# Fitting an antibody to a greasy patch on a repeat protein

How do you grip a surface made largely of leucines and prolines, with acidic residues scattered among them? Nonpolar side chains offer area to bury but little directional guidance, while a carboxylate is costly to cover without a hydrogen-bond partner. That is the problem at this site on a tetratricopeptide repeat protein from Nonomuraea.

Target sequence: MRRHEQRAHAASELTLLGNTLYTQGDMLGAVIAYRRAARLAPPAMRAAVGLMLGLVLAELGDLRAAQRVLRRAARAEDQIIAGRARRTLTLITSDHLLSPPENLVRAPDIELLDRLARETTLADDRPEPGTPRNGRS

Starting antibody Fv: VH: EVQLLESGGGLVRPGGSLRLSCAASEFTISNYSMVWVRQAPGKGLEWVSAIMALAGIAYYADSVKSRFTISRDNSKNTLYLQMNSLRAEDTAVYYCARTFPFSGVHLALWGRGTLVTVSS VL: QSVLTQPPSVSAAPGQKVAVSCSGSSSNIGLNSVSWYQQLPGTAPKLLIYDSKLRPSGIPDRFSGSKSGTSATLGITGLQTGDEADYYCGTRKGSGVGMVFGGGTRLTVL

Structure prediction before any mutation:
Amino acid sequence: MRRHEQRAHAASELTLLGNTLYTQGDMLGAVIAYRRAARLAPPAMRAAVGLMLGLVLAELGDLRAAQRVLRRAARAEDQIIAGRARRTLTLITSDHLLSPPENLVRAPDIELLDRLARETTLADDRPEPGTPRNGRS
Amino acid sequence: EVQLLESGGGLVRPGGSLRLSCAASEFTISNYSMVWVRQAPGKGLEWVSAIMALAGIAYYADSVKSRFTISRDNSKNTLYLQMNSLRAEDTAVYYCARTFPFSGVHLALWGRGTLVTVSS
Amino acid sequence: QSVLTQPPSVSAAPGQKVAVSCSGSSSNIGLNSVSWYQQLPGTAPKLLIYDSKLRPSGIPDRFSGSKSGTSATLGITGLQTGDEADYYCGTRKGSGVGMVFGGGTRLTVL
């Protein structure tokens, strides 16, 4: 469908924006862009975006959110993405990396970040109604 | 013992270059976000650069951007800081540090530091 | 010039208590947890407090940390001559990767 192609294109643009923001060190902006991309993306792209989102969240220190997103990506049909998600999960859940006191790192207030993301998204954009992923997985 | 050891400091003229090394013992450097912090003589701490564990992306303070490059060689378990176009204000002791789990902050393990002096 | 403001010096006698303040803004301490570093004369900094209030293994419980709004405080009780050092607060700059530090506080134990 033509709307399906528009959503996939928008998801790709938001993913590229997330990558740019991440490379520039705007971690909050990257999380916002990747979350929006994931909502619009077809399943295969959603898994890849989920992997990137998981990496940013882990580097922000939100290991709980990172694990949730990475567990989802680890179930992807694409074994390269799923494999990388599983390896990342192993690294962020290792006992030697999580032992007290060196393992208790807190993220920025995620509820504040989520609120800012929703307010920015509502002021700026409305996603079009979605269709299934463009193409086959 | 788990430790970091910097080397490569020295005296250099303005406009010169220097490469700092930071060798890691008893842990795998690529599993951690690694940071360079500097301290000018008699002054406080200044964050310089980081390379993040998971994505491998490098970040820089505005004062050193385009002149400094952080990198790592995983086969040698060593972090580097390539410093080009050096200026007098770059004179400092340079420390490498390992972060808590991946965050780039909470600098849990520090090296001994290496002195860089930029002088005419 | 430090982004985080600390008093330049504090002093107290052995056995006494001291507090070191760290003042920031909504974009740094307001968003992020705070770490504290001890730098003994002629040595590298050492992590003393992380996540605003937690102690790494090997740091005695007479060191404590707290955070309220855009400010943080390091508390030291039962002062010893070995505590004489420079103390730095640090936190994430905004929501990015970089850190900002206070200018440091020199503790003298009389």

Every structure and every effect on binding here is computed, not measured. H: and L: mark the antibody's heavy and light chains, each numbered sequentially, and target residues have no prefix. Each design modifies the incumbent, the best design so far.

At the start, CDR-H2 rests on Y22, T23, G25, L55 and E59. CDR-H3 reaches L91, and CDR-L3 meets M27, L28 and L60.

## Design 1

Can H:L54→F + H:F100→W + L:S95→E be regarded as beneficial?

Result: No, predicted binding is far worse.

In the incumbent, H:L54 of CDR-H2 lies against L55 and E59, L:S95 of CDR-L3 touches L28, and H:F100 of CDR-H3 has no steady partner. The variant has no reliable pose. Larger rings or a charge beside leucine could be responsible, but the changes cannot be separated.

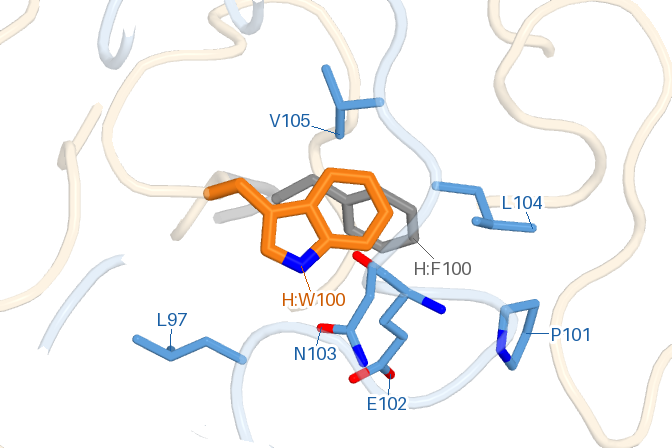
H:F100→W overlaid on the earlier pose, with the old side chain gray, the new one orange and target residues including L97, P101 and V105 blue. The close-ups each come from a single predicted structure, whose polar contacts are dashed; the text follows the consensus of the predictions, so the two can differ.

## Design 2

Is H:S103→R a neutral change?

Result: No, it is predicted to be strongly detrimental.

This CDR-H3 serine grazes E59. A salt bridge might seem within reach for arginine, yet no dependable pose emerges. The long side chain may not fit.

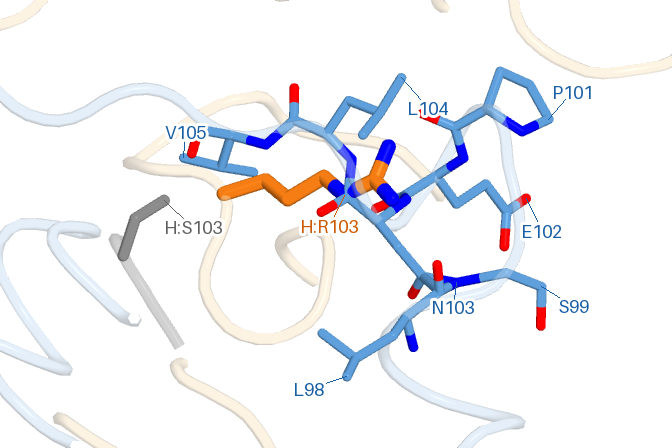
H:S103→R overlaid on the earlier pose, near L98, S99 and E102.

## Design 3

Does L:V97→T reduce binding?

Result: Yes, modelled binding falls.

The CDR-L3 valine sits against M27. Threonine has nearly the same shape but trades a methyl for a hydroxyl, probably a poorer neighbor for methionine, and the pose becomes uncertain.

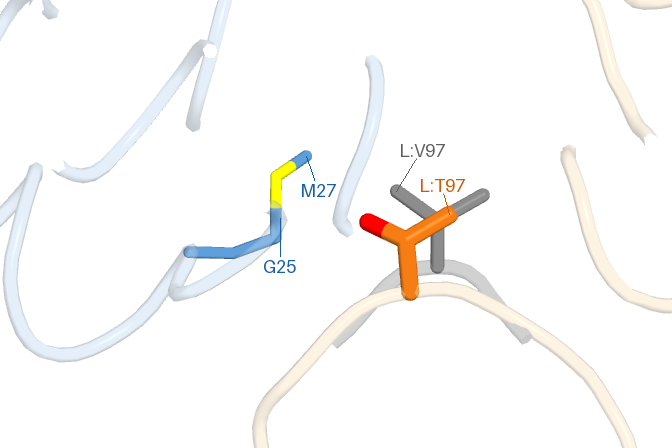
L:V97→T overlaid on the earlier pose, beside G25 and M27.

## Design 4

Does H:S103→L do anything to binding at all?

Result: Yes, it weakens predicted binding.

Serine's light touch on E59 again gives way to an unresolved complex. Since both a charged and a nonpolar replacement lose, size is a plausible common cause.

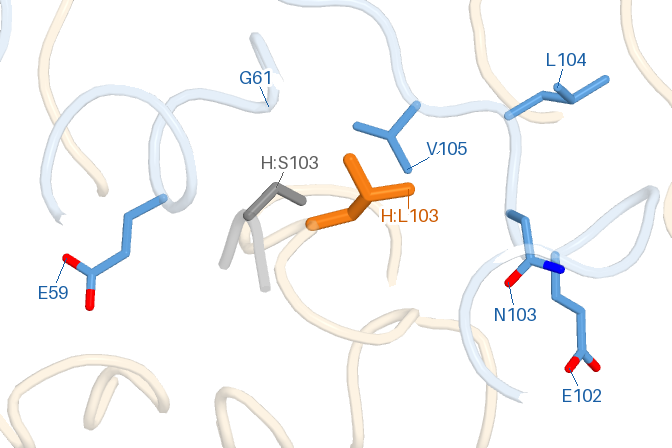
H:S103→L overlaid on the earlier pose, with E59, G61 and L104.

## Design 5

Can H:Y32→L be counted as a benefit?

Result: No, it is predicted to be detrimental.

This CDR-H1 tyrosine has no steady target contact, yet with leucine the antibody cannot be placed confidently. The contacts do not explain the loss.

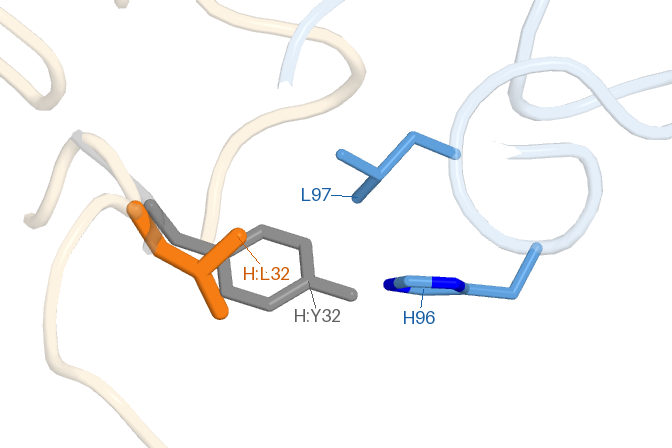
H:Y32→L overlaid on the earlier pose, near H96 and L97.

## Design 6

Is H:P101→G neutral as far as binding goes?

Result: No, it improves predicted binding and becomes the incumbent.

Proline brushes L97, and glycine only brushes L98, but the pose shifts and the CDR-H3 neighbors engage. H:F100 settles onto S99 and P100, and H:F102 gains L98. Glycine's backbone freedom probably lets both rings reach the target.

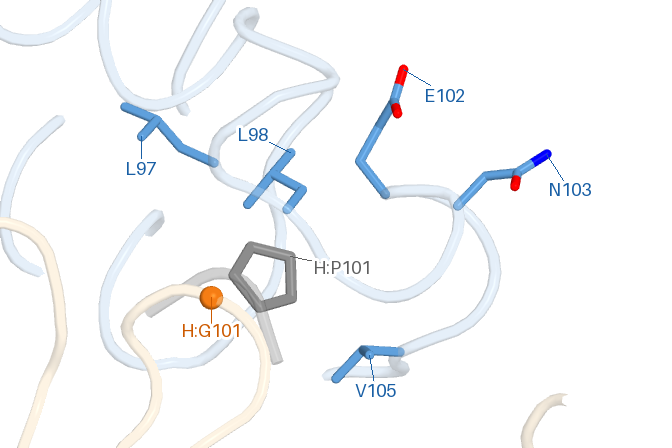
H:P101→G with L97, L98 and E102.

## Design 7

Does H:A55→M + H:F100→R + L:R92→L reduce binding?

Result: Yes, predicted binding drops.

In a shifted pose, H:M55 keeps alanine's contact with Y22 and its backbone hydrogen bond to E59, and adds packing on L55 and E59. H:M52 gains M27, and H:F102 gains A58. However, H:R100 loses S99 and P100, L:Y50 leaves P100, and L:L92 gives up arginine's hydrogen bond to the L60 backbone. Together, the losses apparently outweigh the gains.

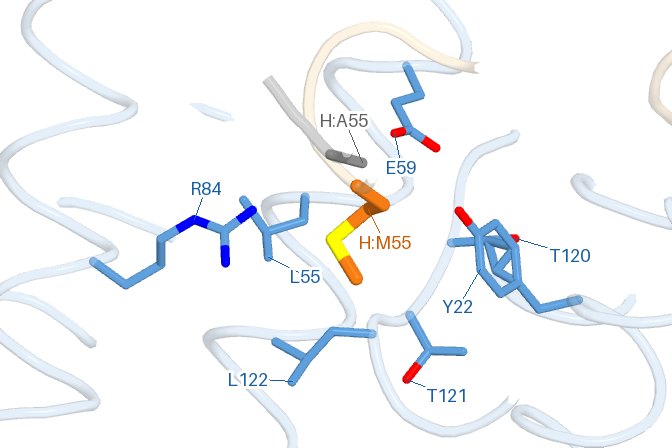
H:A55→M among Y22, L55 and E59.

## Design 8

Does H:G104→P affect binding at all?

Result: Yes, it greatly weakens modelled binding.

The glycine has no steady partner, but proline leaves no credible pose. Its ring may forbid a backbone shape that CDR-H3 needs.

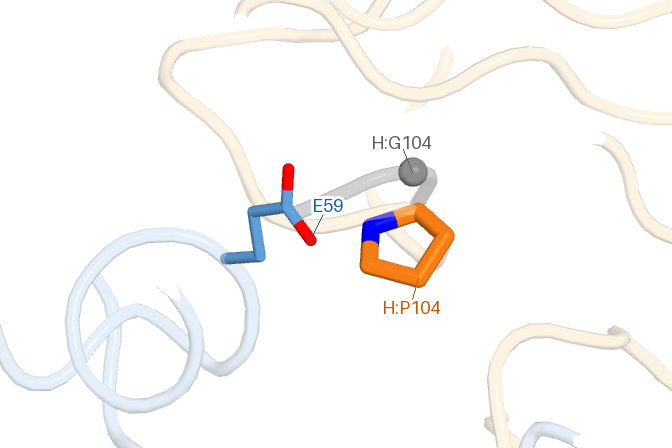
H:G104→P overlaid on the earlier pose, with E59.

## Design 9

Can H:I57→N + H:A108→V + L:S52→N be regarded as beneficial?

Result: Yes, predicted binding improves, and all three changes join the incumbent.

In CDR-H2, isoleucine's packing on Y22 and T23 fades to a light touch with asparagine. The other two positions, in CDR-H3 and CDR-L2, lack steady contacts before and after. The pose shifts and H:F102 picks up L97, which may account for the gain, though no single change can claim it.

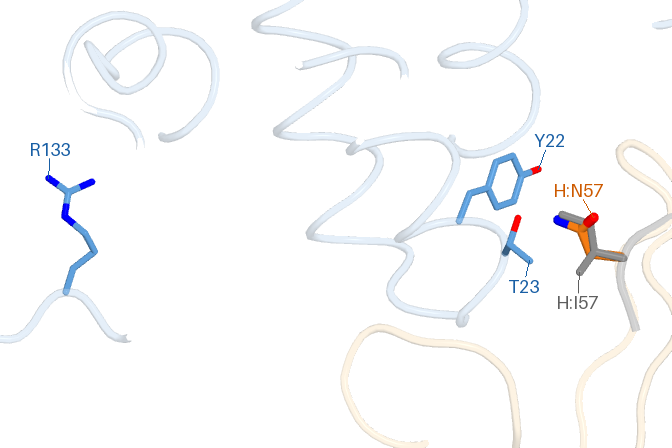
H:I57→N near Y22, T23 and R133.

## Design 10

Is H:F100→R neutral on its own?

Result: No, it is predicted to be severely detrimental.

Phenylalanine covers S99 and P100, whereas arginine meets P100 and V105. As the pose shifts, H:L54 gains L55 and H:F102 gains E59, but L:Y50 again leaves P100. Aromatic rings stack well against proline, and a flexible, charged chain seems a poor substitute.

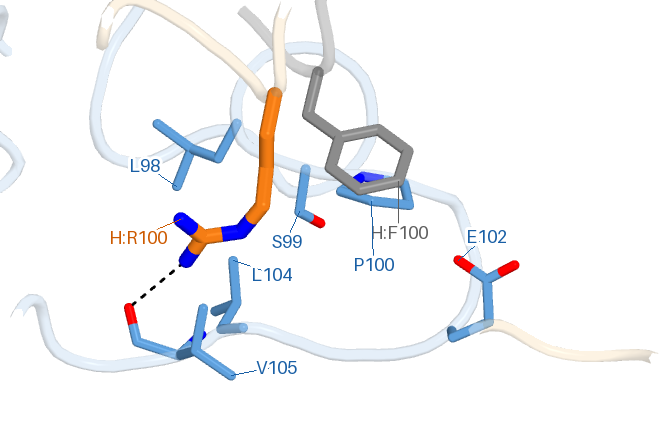
H:F100→R with S99, P100 and V105.

## Design 11

Does H:V105→R reduce binding?

Result: No, it increases predicted binding and is carried forward.

Neither valine nor arginine holds a steady target contact at this CDR-H3 position. The benefit appears indirect: a shift in pose brings H:V108 onto P101 and L:P56 onto P100.

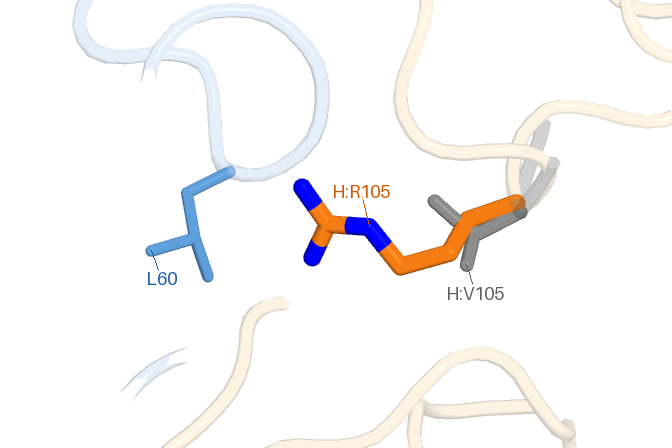
H:V105→R with L60, the old binder overlaid on the new pose.

## Design 12

Does L:R92→L alone do anything to binding?

Result: Yes, it weakens computed binding.

By now the arginine only grazes L60, and leucine makes no steady contact. The pose shifts, giving H:Y59 a contact with M27 but taking L:P56 off P100. That distant loss may matter more than the local one.

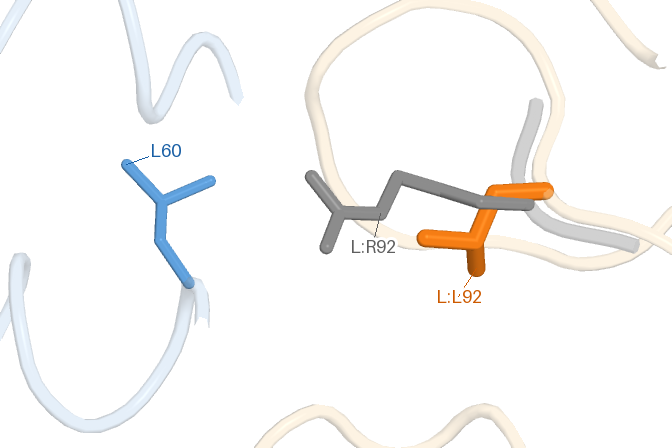
L:R92→L near L60.

## Design 13

Can L:L54→K + L:S95→N + L:V97→P be called beneficial?

Result: No, predicted binding is about the same, and the incumbent stays.

L:N95 keeps serine's contact with L28, packs and hydrogen-bonds with D26, and forms a backbone hydrogen bond with M27. L:P97 retains M27, which H:Y59 also reaches. L:K54, like the leucine it replaces in CDR-L2, has no steady partner. New hydrogen bonds can yield little when they merely replace bonds to water.

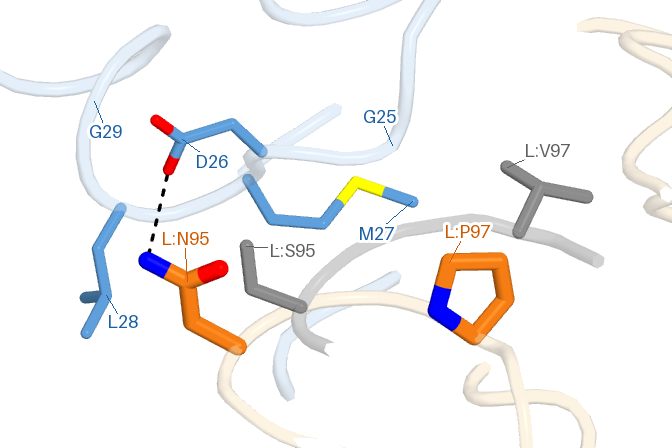
L:S95→N + L:V97→P beside D26, M27 and L28.

## Design 14

Is L:K53→N + L:S95→N + L:V97→P a neutral combination?

Result: No, predicted binding is far worse.

The antibody adopts a different pose. L:N95 again engages D26, M27 and L28, but L:P97 loses M27. Neither L:K53 nor its replacement holds a target contact. Only the CDR-L2 changes distinguish this from design 13, pointing to the loss of L:K53, the absence of L:K54, or both.

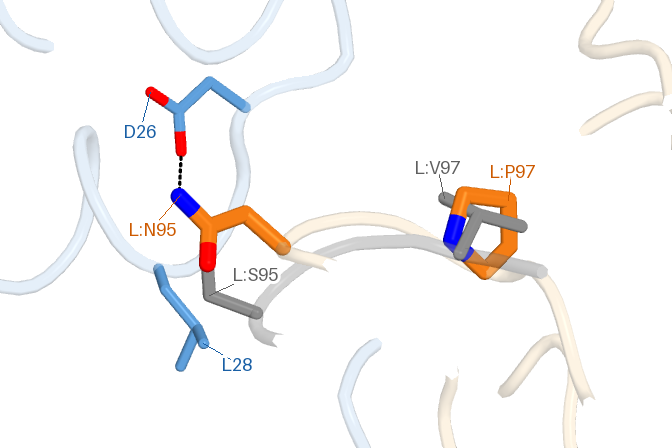
L:S95→N + L:V97→P with D26 and L28, the old binder overlaid on the new pose.

## Design 15

Does L:V97→P by itself reduce binding?

Result: Yes, expected binding falls.

Proline touches M27 as valine does, and H:Y59 joins it in a shifted pose, so the contacts offer no clear reason. The companion changes in design 13 may offset this cost.

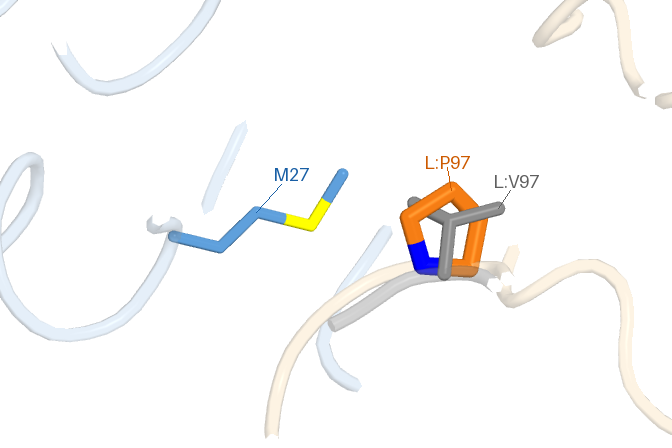
L:V97→P beside M27, the old binder overlaid on the new pose.

## Design 16

Does H:S33→N + L:K53→N + L:S95→N do anything to binding?

Result: Yes, it sharply weakens predicted binding.

L:N95 preserves the L28 contact, and the CDR-H1 and CDR-L2 positions have no steady partners before or after, yet the pose is different. L:K53→N, shared with design 14, is a suspect, though it is never tested alone.

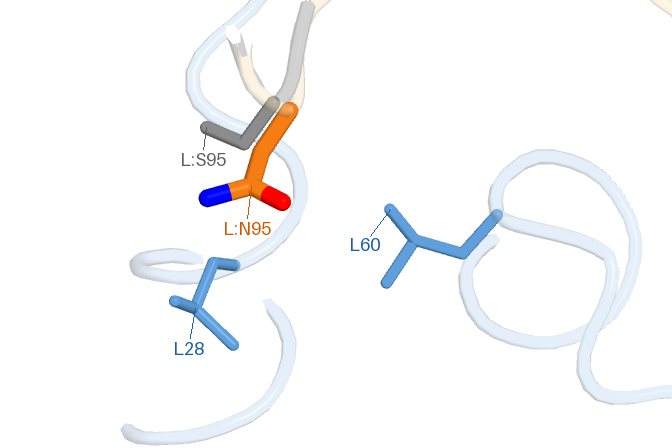
L:S95→N with L28 and L60, the old binder overlaid on the new pose.

## The final design

Design 11 is the overall best, with far better predicted binding than the start and a confidently modelled interface. It carries H:I57→N + H:P101→G + H:V105→R + H:A108→V + L:S52→N.

Final sequence: VH: EVQLLESGGGLVRPGGSLRLSCAASEFTISNYSMVWVRQAPGKGLEWVSAIMALAGNAYYADSVKSRFTISRDNSKNTLYLQMNSLRAEDTAVYYCARTFGFSGRHLVLWGRGTLVTVSS VL: QSVLTQPPSVSAAPGQKVAVSCSGSSSNIGLNSVSWYQQLPGTAPKLLIYDNKLRPSGIPDRFSGSKSGTSATLGITGLQTGDEADYYCGTRKGSGVGMVFGGGTRLTVL

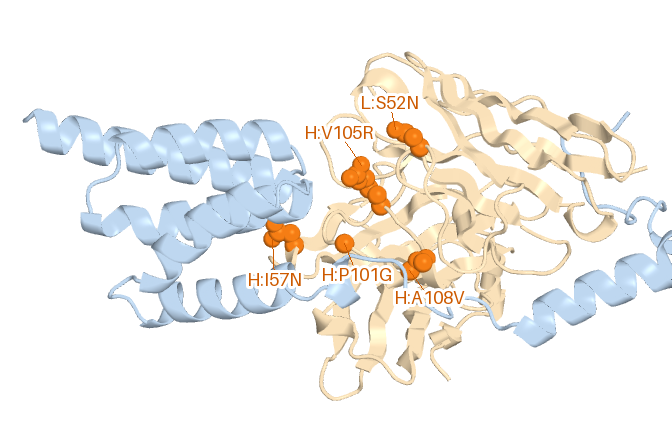
The final complex, with the target pale blue, the binder pale orange and side chains that differ from the start as orange spheres.

## What this target wants

The predictions favor aromatic and nonpolar cover for the target's leucines and prolines. H:F102 lies on L91, I92, L97 and L98, while H:F100, H:V108, L:Y50 and L:P56 surround P100. Between the two phenylalanines they favor a flexible glycine, H:G101, whose backbone hydrogen-bonds to that of L97.

CDR-H2 supplies a second grip. H:L54 spreads over E59, T88, L91 and I92, H:M52 rests on E59, and the H:A55 backbone gives that glutamate a hydrogen bond. H:Y59 bonds to the Y22 backbone. In CDR-L3, L:S95 meets L28, and L:V97 against M27 fares better than threonine or proline.

The predictions disfavor bulk at H:S103, proline at H:G104, arginine at H:F100, and leucine at H:Y32 or L:R92. More tentatively, they favor keeping L:K53. They also reward attention to supporting positions such as H:R105: every improvement here comes with a shifted pose and new packing by residues that the step leaves unchanged.